# Substitutions in an antibody Fv against small ubiquitin-related modifier

The target is small ubiquitin-related modifier: MAEGKQAKVEAITLKVVAQDGTEVSFKVKPKTKFSKLFQAYSDRKGFKLDTMRFLYHGDRVLGDNTPAELGIEDNDHIEVMVEQLGGGRHSQQQYLVR

The starting antibody Fv, numbered sequentially along each chain, is: VH: EVQLVESGGGVVQPGGSLRLSCVASGFTLSRQGANWVRQAPGKGLEWVAFVNHRGNAKYYAESVRGRFTISRDDSKNTVFLQMDSLRPEDTAIYYCAKRDYGRLGGYTPEDLDHWGQGTLVTVSS VL: QSALTQPASVSGSPGQSITISCTGTSSDVGKIEYISWYRQHPGEAPKAIIFDNSKRPSGISNRFSGSKFGNTASLTISGLQAEDEADYYCAALASDMKWLFGGGTKVTVL

Predicted structure:
């Protein structure tokens, strides 16, 4: 990797994985609040925020948390538990979240 | 057969140090964060410290920040609490606690806590 | 000096319903989104009975129900039984990554 990248990681990839195995990837900066990611996921999937629970290694992720606070690294998974989700499907998309 | 077992408690004078251990059996700690929670005799629960699954995020109650250090050694399936500059108000039963790791596709009890039976720390002269 | 305020005690007769409140008391806890409730029998470690304000872990009786309105959460125990006599704590993860416990409520079954 060339030094011209200035050694900064401006965004990391987080994979949000639901009970049915569906994955949606997001690019987020380490200090971006998760409320932005939660809203983006809600908008993409059509689920209401209050029907979803986001977890990182079994710990609840709050909207005011950031990836840096939780020690999240590039390509980590965030699990989402959705009240109305049925049947398994697998798809992947990537969104930039600022 | 999931168990958390705390050890290392005892009687110590003010200003002394103790190191508590929490050994897990029946599961692997390396995939989960862990907490220390204490309870002074006859009093309520007070959260003390947290370390994430990777050991790269640690948080402390203000009452212990700067004096206590949480750490983990995944090769020993163990979480530690190093307690320095102990005070009489640190006297408590210290519990190790963690949540079950949820799996996709139907594993639901993310707030199912596992707690050890606790280890007593007494700080008195 | 708990940031979550609970009554010190609540009592009821067998078969009745009781409710325990849990209220955030400072601006630092003003955005408490999710409350958990723990039950502790004497000499035992605590056990979670409610998470996410109103959900029950597997194996917890439906006599326990939780709700949250504004900055106040409530735990209701219906059909009160002798084994419900215990200490009950509300808990929350604050936005500064610190866990908060309420001061606890002793439930007495008359």
């Amino acid at each position: 990797m060339a030094e011209g990248k200035q050694a900064k990681v401006e965004a990391i990839t987080l994979k949000v994985v639901a009970q049915d195995g569906t994955e949606v990837s997001f690019k987020v900066k380490p200090k971006t609040k998760f409320s932005k990611l939660f809203q983006a996921y809600s908008d993409r999937k059509g689920f209401k925020l209050d029907t979803m629970r986001f977890l990182y290694h079994g710990d609840r992720v709050l909207g005011d948390n950031t990836p840096a606070e939780l020690g999240i690294e590039d390509n980590d998974h965030i699990e989402v538990m959705v009240e109305q989700l049925g049947g398994g499907r697998h798809s992947q998309q990537q969104y930039l979240v600022r | 057969e999931v168990q958390l077992v705390e050890s290392g408690g005892g009687v110590v004078q003010p200003g002394g140090s103790l190191r508590l251990s929490c050994v897990a059996s029946g599961f692997t700690l390396s995939r989960q964060g862990a907490n220390w929670v204490r309870q002074a005799p006859g009093k309520g629960l007070e959260w003390v410290a947290f370390v994430n699954h990777r050991g790269n995020a640690k948080y402390y109650a203000e009452s212990v920040r700067g004096r206590f250090t949480i750490s983990r050694d995944d090769s020993k399936n163990t979480v530690f609490l190093q307690m320095d500059s102990l005070r009489p108000e640190d006297t408590a039963i210290y519990y190790c606690a963690k949540r079950d790791y949820g799996r996709l596709g139907g594993y639901t009890p993310e707030d199912l806590d596992h707690w050890g039976q606790g280890t007593l720390v007494t700080v008195s002269s | 000096q708990s940031a979550l305020t609970q009554p010190a005690s609540v009592s009821g007769s067998p078969g009745q319903s009781i409710t325990i409140s849990c209220t955030g008391t400072s601006s630092d806890v003003g955005k408490i989104e999710y409350i958990s409730w723990y039950r502790q029998h004497p000499g035992e470690a605590p056990k979670a009975i409610i998470f996410d304000n109103s959900k029950r872990p597997s194996g917890i009786s439906n006599r326990f129900s939780g709700s949250k309105f504004g900055n106040t959460a409530s735990l209701t125990i219906s059909g009160l039984q002798a084994e419900d006599e215990a200490d009950y704590y509300c808990a929350a993860l604050a936005s500064d990554m610190k866990w908060l416990f309420g001061g606890g409520t002793k439930v007495t079954v008359l």

All structures and changes in binding described here are computed, not measured.

## Heavy-chain Gly102 to Tyr

Gly102, in CDR-H3, only grazes target Glu79. Replacing it with Tyr makes predicted binding much weaker, so the starting design remains the current lead. No reliable bound arrangement emerges, possibly because there is too little room for an aromatic ring.

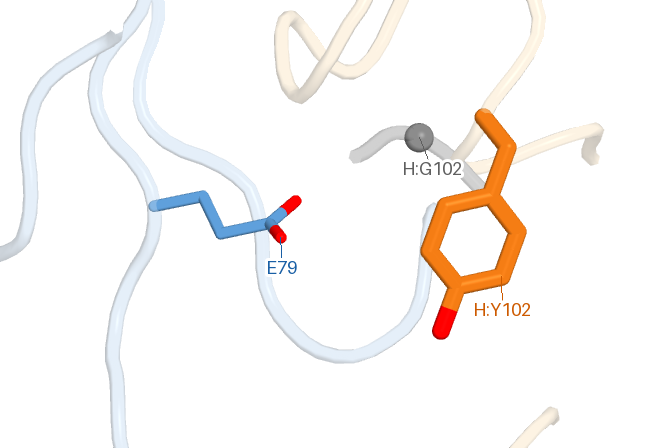
Heavy-chain Gly102 to Tyr on the lead's pose, with the old residue gray, the new one orange and target Glu79 blue. These views use one predicted model apiece and draw its polar contacts as dashes; the text follows the consensus of the predictions, so the two can differ.

## Heavy-chain Pro109 to Glu

Pro109, also in CDR-H3, has no lasting contact with the target. With Glu here, the modelled interface is plausibly more stable, and this design becomes the current lead. Glu109 makes no lasting contact either, but the heavy-chain Gly102 backbone gains a hydrogen bond to target Arg53. Removing the rigid proline may let the loop settle differently.

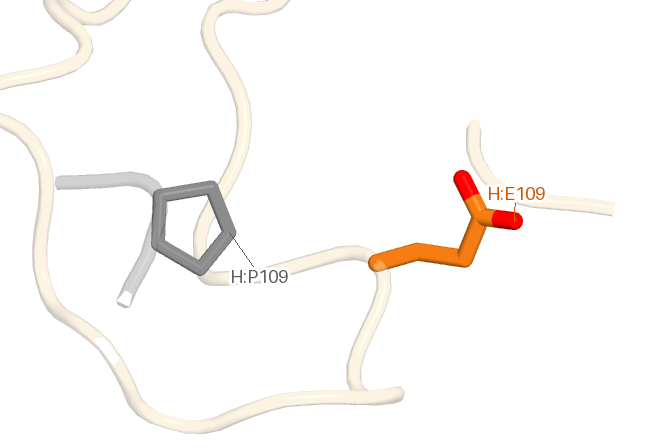
Heavy-chain Pro109 to Glu on the variant's pose, with no target residue near enough to draw.

## Heavy-chain Arg99 to Lys, Arg103 to Lys and Tyr107 to Leu

Arg99 forms a salt bridge with target Asp59, Arg103 pairs with target Glu79 and rests against Met81, and Tyr107 brushes target Val97. What follows from these substitutions is a predicted impairment of binding, and they are dropped.

The binder shifts. Lys99 and Lys103 merely skim target Gly58 and Glu79, respectively, and Leu107 is disengaged. Heavy-chain Leu104 gains packing against target Glu79, but the hydrogen bond from heavy-chain Gly102 disappears. Keeping the positive charges is apparently not enough to keep the salt bridges.

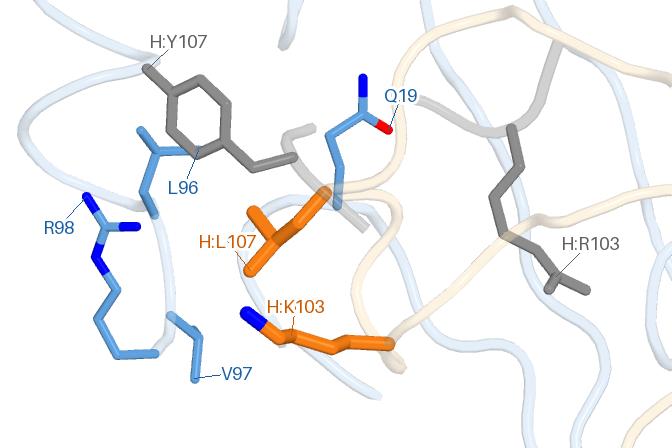
Heavy-chain Arg103 to Lys and Tyr107 to Leu on the variant's pose, with target Gln19, Leu96, Val97 and Arg98.

## Light-chain Tyr34 to Asn

Tyr34, in CDR-L1, hydrogen-bonds to target Arg60 and lies against both Arg60 and Leu62. Substituting Asn makes predicted binding much weaker, so Tyr stays. The complex cannot be modelled with confidence. Asn can form hydrogen bonds, but probably lacks the ring's reach and packing surface.

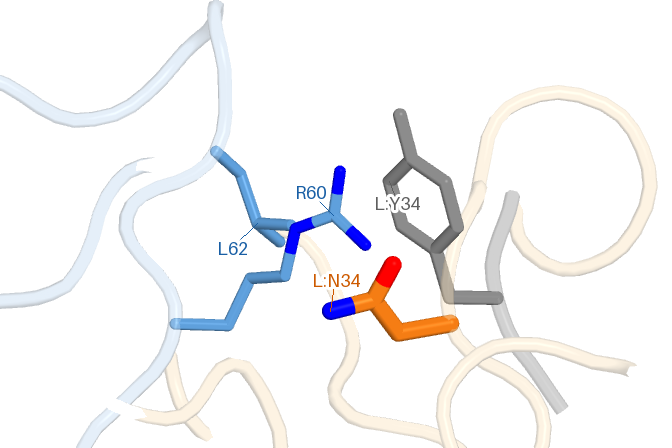
Light-chain Tyr34 to Asn on the lead's pose, with target Arg60 and Leu62.

## Heavy-chain Asn56 to Arg

Asn56, in CDR-H2, sits against target Gly71 and hydrogen-bonds to its backbone. The interface after substitution with Arg is expected to be far less stable, and the current lead stands. No dependable pose is found. So close an approach to the target backbone may leave no space for a long, charged side chain.

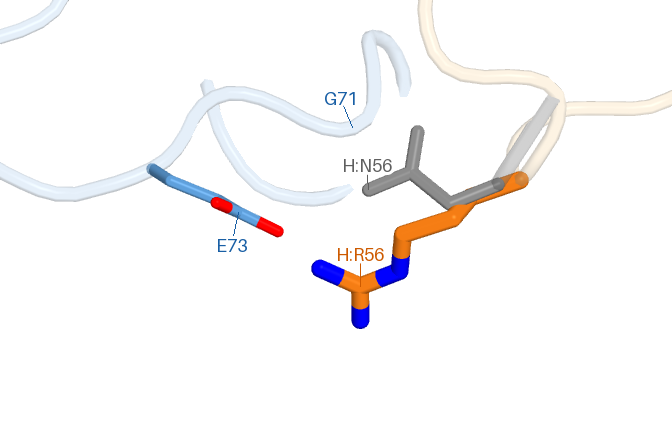
Heavy-chain Asn56 to Arg on the lead's pose, with target Gly71 and Glu73.

## Heavy-chain Arg99 to Phe, Arg103 to Gly and Tyr107 to Gln

This design replaces the arginines paired with target Asp59 and Glu79, along with the tyrosine near target Val97. The computed result is a severe impairment of binding, and the design is set aside. Its placement is uncertain. Removing both salt bridges is a reasonable explanation, although the individual effects cannot be separated.

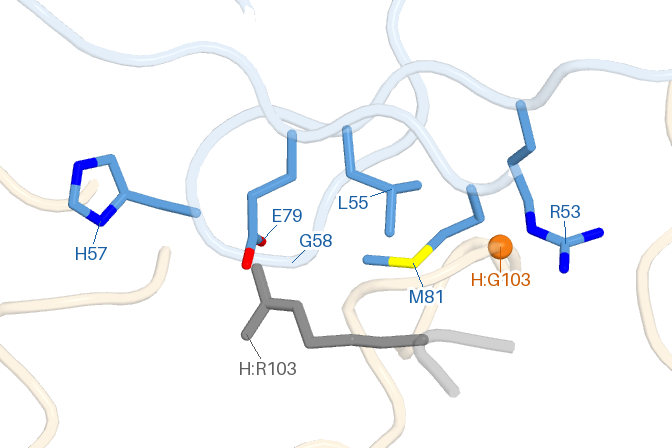
Heavy-chain Arg103 to Gly on the lead's pose, with target Arg53, Leu55, His57, Gly58, Glu79 and Met81.

## Heavy-chain Asn52 to Leu

Asn52, in CDR-H2, hydrogen-bonds to the backbone of target Leu70. Changing it to Leu makes predicted binding weaker, so Asn is retained.

Leu52 packs against target Asp59 and Leu70, and contacts appear elsewhere, including a hydrogen bond from heavy-chain Asn56 to target Tyr56. However, heavy-chain Arg31 loses its backbone bond to target His57, and heavy-chain Arg54 loses its bond to target Gly71 and its packing against Glu73. The added packing seems not to repay the lost polar contacts.

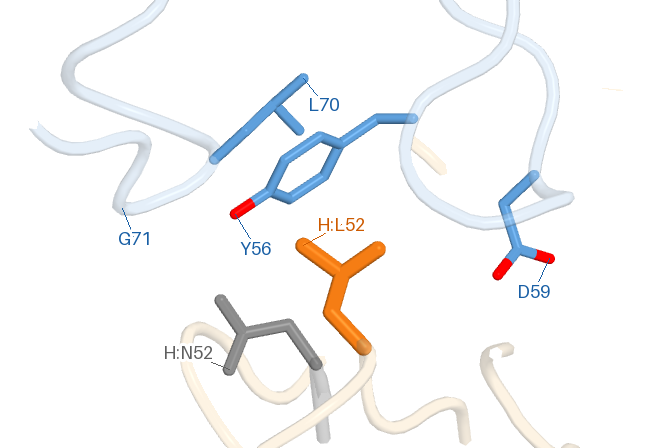
Heavy-chain Asn52 to Leu, with target Tyr56, Asp59, Leu70 and Gly71.

## Heavy-chain Tyr101 to Leu and Gly106 to Asp

In CDR-H3, the Tyr101 backbone hydrogen-bonds to target Arg53, while Gly106 has no regular partner. With Leu and Asp in their places, the interface is predicted to be far less stable, and neither is kept. No convincing complex results. Losing the ring or the flexible glycine could disturb the loop.

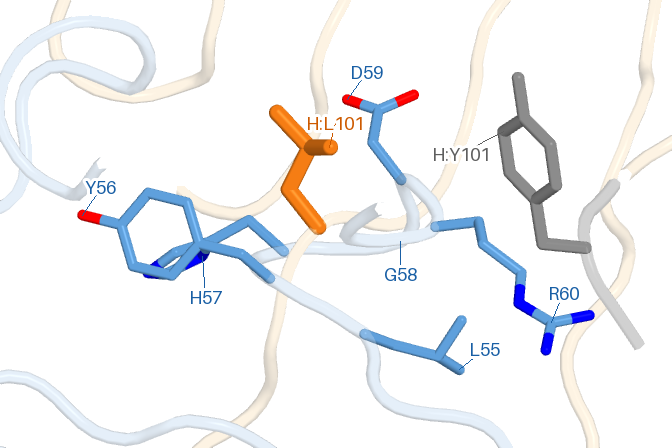
Heavy-chain Tyr101 to Leu on the lead's pose, with target Leu55 through Arg60.

## Heavy-chain Arg99 to Phe and light-chain Met97 to Arg

Heavy-chain Arg99 pairs with target Asp59, and light-chain Met97, in CDR-L3, rests on target Leu70. What follows from changing both is a predicted enhancement of binding, and the pair joins Glu109 in the current lead.

Phe99 has no persistent target contact. Arg97 preserves the packing against target Leu70 and adds hydrogen bonds to Asn65 and the Arg60 backbone, while heavy-chain Ala57 also meets target Leu70. Arginine's hydrocarbon stem and polar tip may suit this mixed surface, though neither substitution is tested alone.

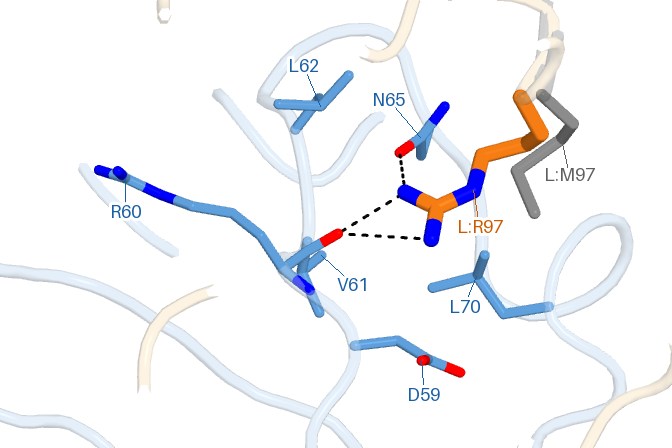
Light-chain Met97 to Arg, with target Asp59 through Leu62, Asn65 and Leu70.

## Heavy-chain Gln32 to Tyr and Tyr107 to Gln

Gln32, in CDR-H1, brushes target His57, and Tyr107 now has no consistent partner. Substituting both makes predicted binding essentially no different, so the current lead is unchanged. Tyr32 and Gln107 are as little engaged as their predecessors, suggesting that both positions are peripheral.

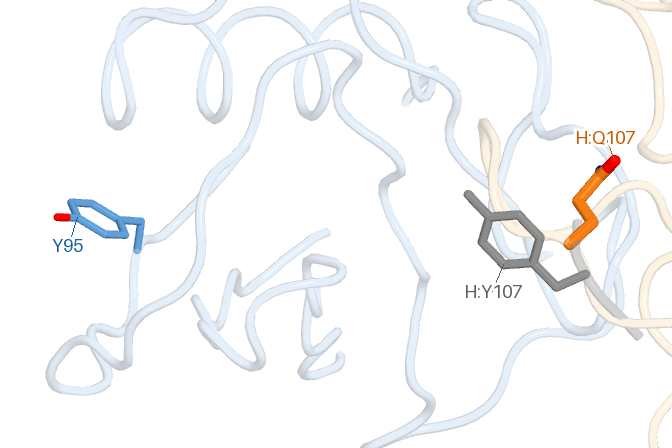
Heavy-chain Tyr107 to Gln, with target Tyr95.

## Heavy-chain Gly33 to Arg, with light-chain Leu93 to Phe and Arg97 to Thr

Gly33, in CDR-H1, grazes target His57. In CDR-L3, Leu93 lies against target Leu62, and Arg97 engages target Arg60, Asn65 and Leu70. The interface after these substitutions is expected to be much less stable, and the design is discarded. Without a trustworthy pose the cause is unclear, but crowding by Arg33 or Phe93 and the short reach of Thr97 are all candidates.

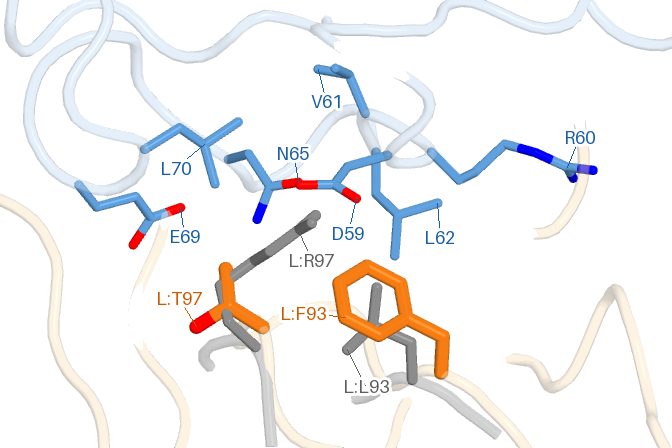
Light-chain Arg97 to Thr and Leu93 to Phe, with target Asp59 through Leu62, Asn65, Glu69 and Leu70.

## Heavy-chain Gly33 to Ser

The same glycine beside target His57 now becomes Ser. The model shows essentially no net effect on binding, and the current lead stands. Ser33 gains a hydrogen bond to target Asp59, while heavy-chain Gly102 loses its backbone bond to target Arg53. The gain and loss may cancel.

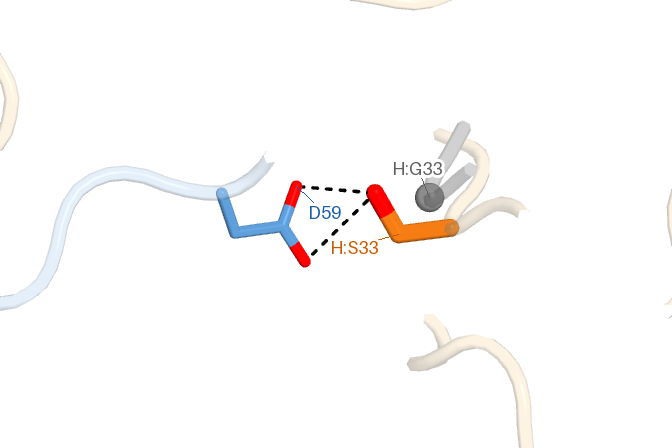
Heavy-chain Gly33 to Ser, with target Asp59.

## Heavy-chain Tyr101 to Glu and light-chain Asp52 to Arg

In the current lead, Tyr101 leans on target Arg60, and Asp52, in CDR-L2, forms salt bridges with target Arg53 and Arg60. The substitutions make predicted binding much weaker and are rejected. No reliable pose remains. Arg at light-chain position 52 probably repels the target arginines, and losing the tyrosine ring may add to the cost.

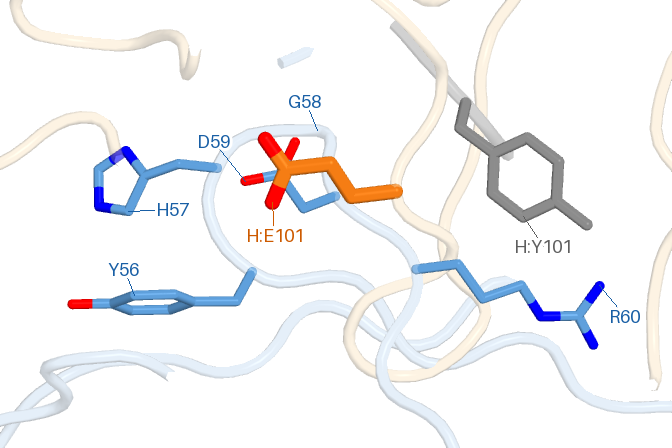
Heavy-chain Tyr101 to Glu on the lead's pose, with target Tyr56 through Arg60.

## Heavy-chain Tyr107 to Arg and light-chain Arg97 to Gly

Tyr107 is largely free of the target, whereas Arg97 bonds to target Arg60 and Asn65 and covers Leu70. After both substitutions, the modelled interface is far less stable, so neither is adopted.

Neither new residue holds a contact. The binder moves, and hydrogen bonds from heavy-chain Arg54 and Gly102 and light-chain Tyr34 are lost. This suggests that Arg97 helps position both chains.

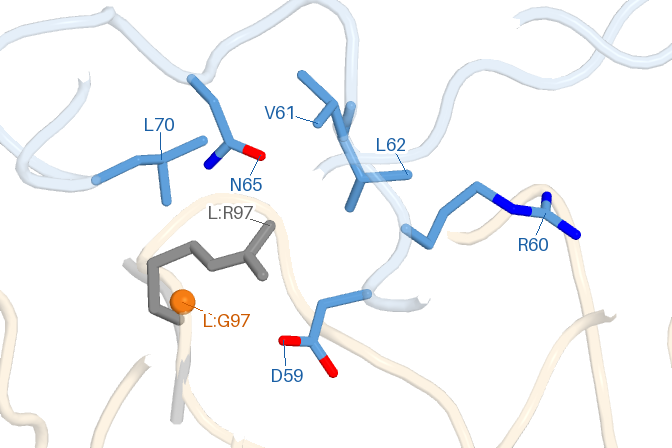
Light-chain Arg97 to Gly, with target Asp59 through Leu62, Asn65 and Leu70.

## Heavy-chain Tyr101 to Ile and light-chain Arg97 to Lys

This design replaces the tyrosine resting on target Arg60 and the arginine spanning target Arg60, Asn65 and Leu70. A large predicted impairment of binding follows, and the current lead is kept.

Ile101 loses touch with the target. Lys97 keeps the backbone bond to target Arg60 and packs against Asn65 and Leu70, but does not hydrogen-bond to Asn65. Either loss could matter, and new contacts from heavy-chain Asp100 and Tyr107 apparently cannot compensate.

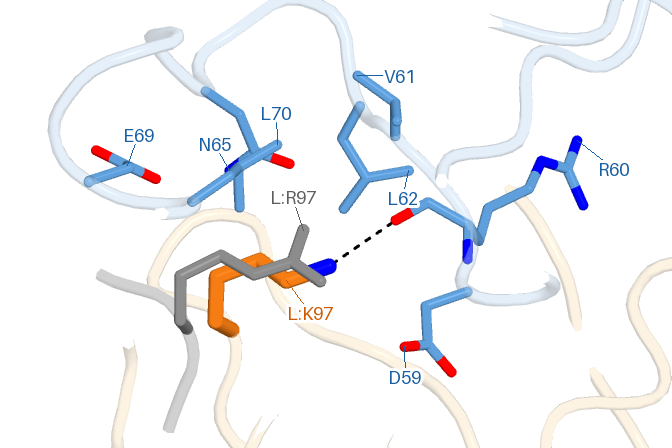
Light-chain Arg97 to Lys, with target Asp59 through Leu62, Asn65, Glu69 and Leu70.

## Heavy-chain His53 to Arg and light-chain Phe51 to Leu

His53, in CDR-H2, nestles against target Tyr56 and His57 and hydrogen-bonds to the latter. Phe51, in the framework, skims target Arg53. Replacing both makes predicted binding much weaker, and the design is dropped.

The new arginine retains only packing against target His57, and Leu51 is disengaged. The pose shifts, creating some packing elsewhere but breaking the bonds from heavy-chain Asn52 and Arg54 to the target backbone. The compact histidine ring may help seat CDR-H2.

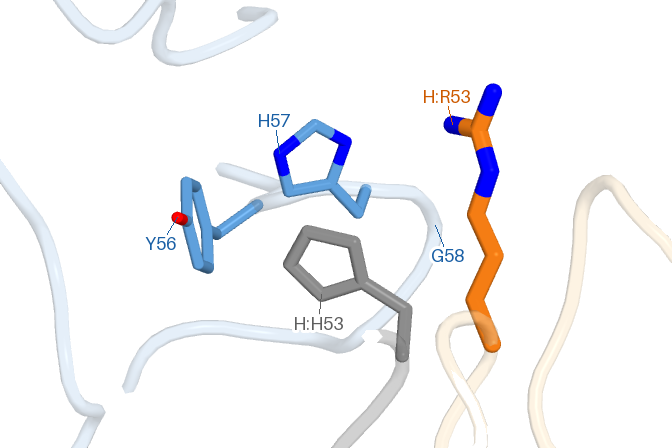
Heavy-chain His53 to Arg, with target Tyr56, His57 and Gly58.

## Heavy-chain Gly33 to Ser, Asp100 to Gly and Gly102 to Ala

Gly33 and Asp100 lightly touch target His57 and Gly58, respectively, and the Gly102 backbone bonds to target Arg53. After these substitutions, the modelled interface is plausibly more stable, and all three enter the current lead.

Ser33 hydrogen-bonds to target Asp59, Gly100 makes no lasting contact, and Ala102 only brushes target Arg53 and Met81. Heavy-chain Tyr101 gains packing against target Leu55. Since Ser33 alone changes little, the benefit probably involves the substitutions flanking Tyr101, which may reshape CDR-H3.

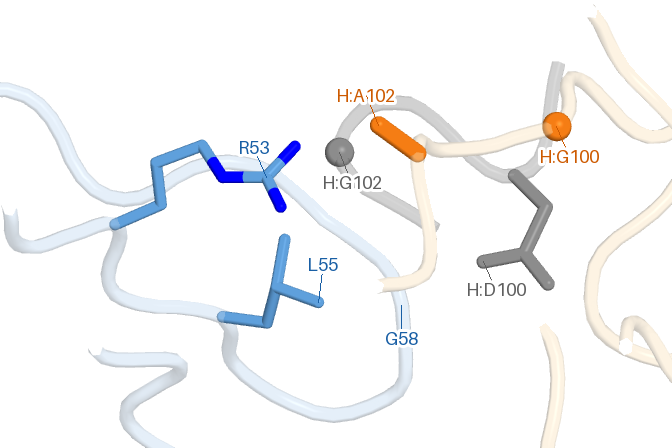
Heavy-chain Gly102 to Ala and Asp100 to Gly, with target Arg53, Leu55 and Gly58.

## Heavy-chain Arg54 to Gln and Ala57 to Gly

In CDR-H2, Arg54 forms salt bridges with target Glu73 and Asp76 and hydrogen-bonds to Tyr56 and the Gly71 backbone. Ala57 rests on target Leu70. Changing both brings a severe predicted impairment of binding, so the current lead stays.

Neither replacement maintains a contact. The binder shifts, and although the light chain gains some packing, heavy-chain Asn52 and Asn56 lose their bonds to the target backbone. Losing a positive charge at this acidic patch is a likely cause, though Gly57 may contribute.

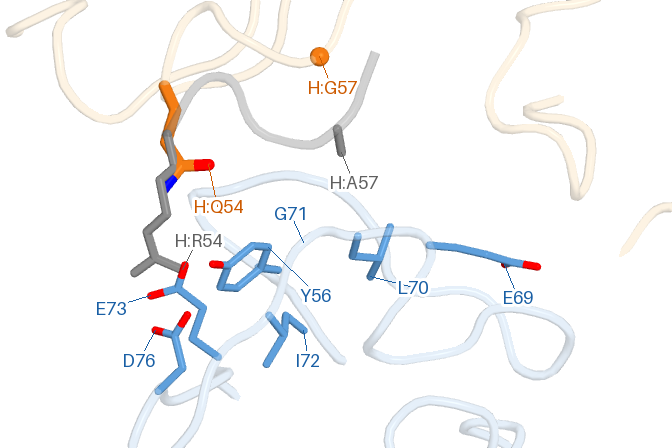
Heavy-chain Arg54 to Gln and Ala57 to Gly, with target Tyr56, Glu69 through Glu73, and Asp76.

## The final design and what the target favors

The best design carries heavy-chain Gly33 to Ser, Arg99 to Phe, Asp100 to Gly, Gly102 to Ala and Pro109 to Glu, plus light-chain Met97 to Arg. Its interface is modelled with confidence, and its predicted binding is far stronger than at the start.

Its sequence is: VH: EVQLVESGGGVVQPGGSLRLSCVASGFTLSRQSANWVRQAPGKGLEWVAFVNHRGNAKYYAESVRGRFTISRDDSKNTVFLQMDSLRPEDTAIYYCAKFGYARLGGYTEEDLDHWGQGTLVTVSS VL: QSALTQPASVSGSPGQSITISCTGTSSDVGKIEYISWYRQHPGEAPKAIIFDNSKRPSGISNRFSGSKFGNTASLTISGLQAEDEADYYCAALASDRKWLFGGGTKVTVL

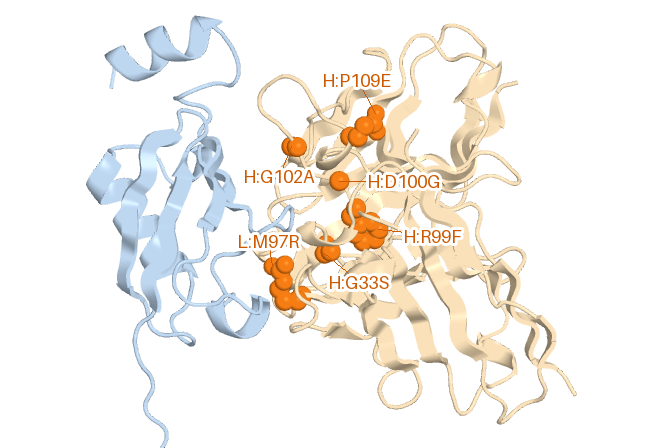
The final complex, with the target pale blue, the binder pale orange and the substituted side chains as orange spheres.

The predictions favor charges matched to each patch of the target. Heavy-chain Arg54 faces target Glu73 and Asp76, heavy-chain Arg103 faces target Glu79, and light-chain Asp52 meets target Arg53 and Arg60. Along the target backbone at Leu70 and Gly71, they favor the short amides of heavy-chain Asn52 and Asn56.

Rings appear to suit heavy-chain positions 53 and 101 and light-chain position 34, which cover the target between Leu55 and Arg60. Light-chain Arg97 combines packing with hydrogen bonding. In the heavy chain, the predictions also favor small residues at positions 33, 100 and 102, and Glu over Pro at 109. Many of these preferences rest on combined substitutions and remain inferences.

The models argue against bulk at heavy-chain positions 56 and 102, reversing a paired charge, and trading a hydrogen bond to the target backbone for hydrophobic packing. They also caution against assuming that Lys can stand in for Arg.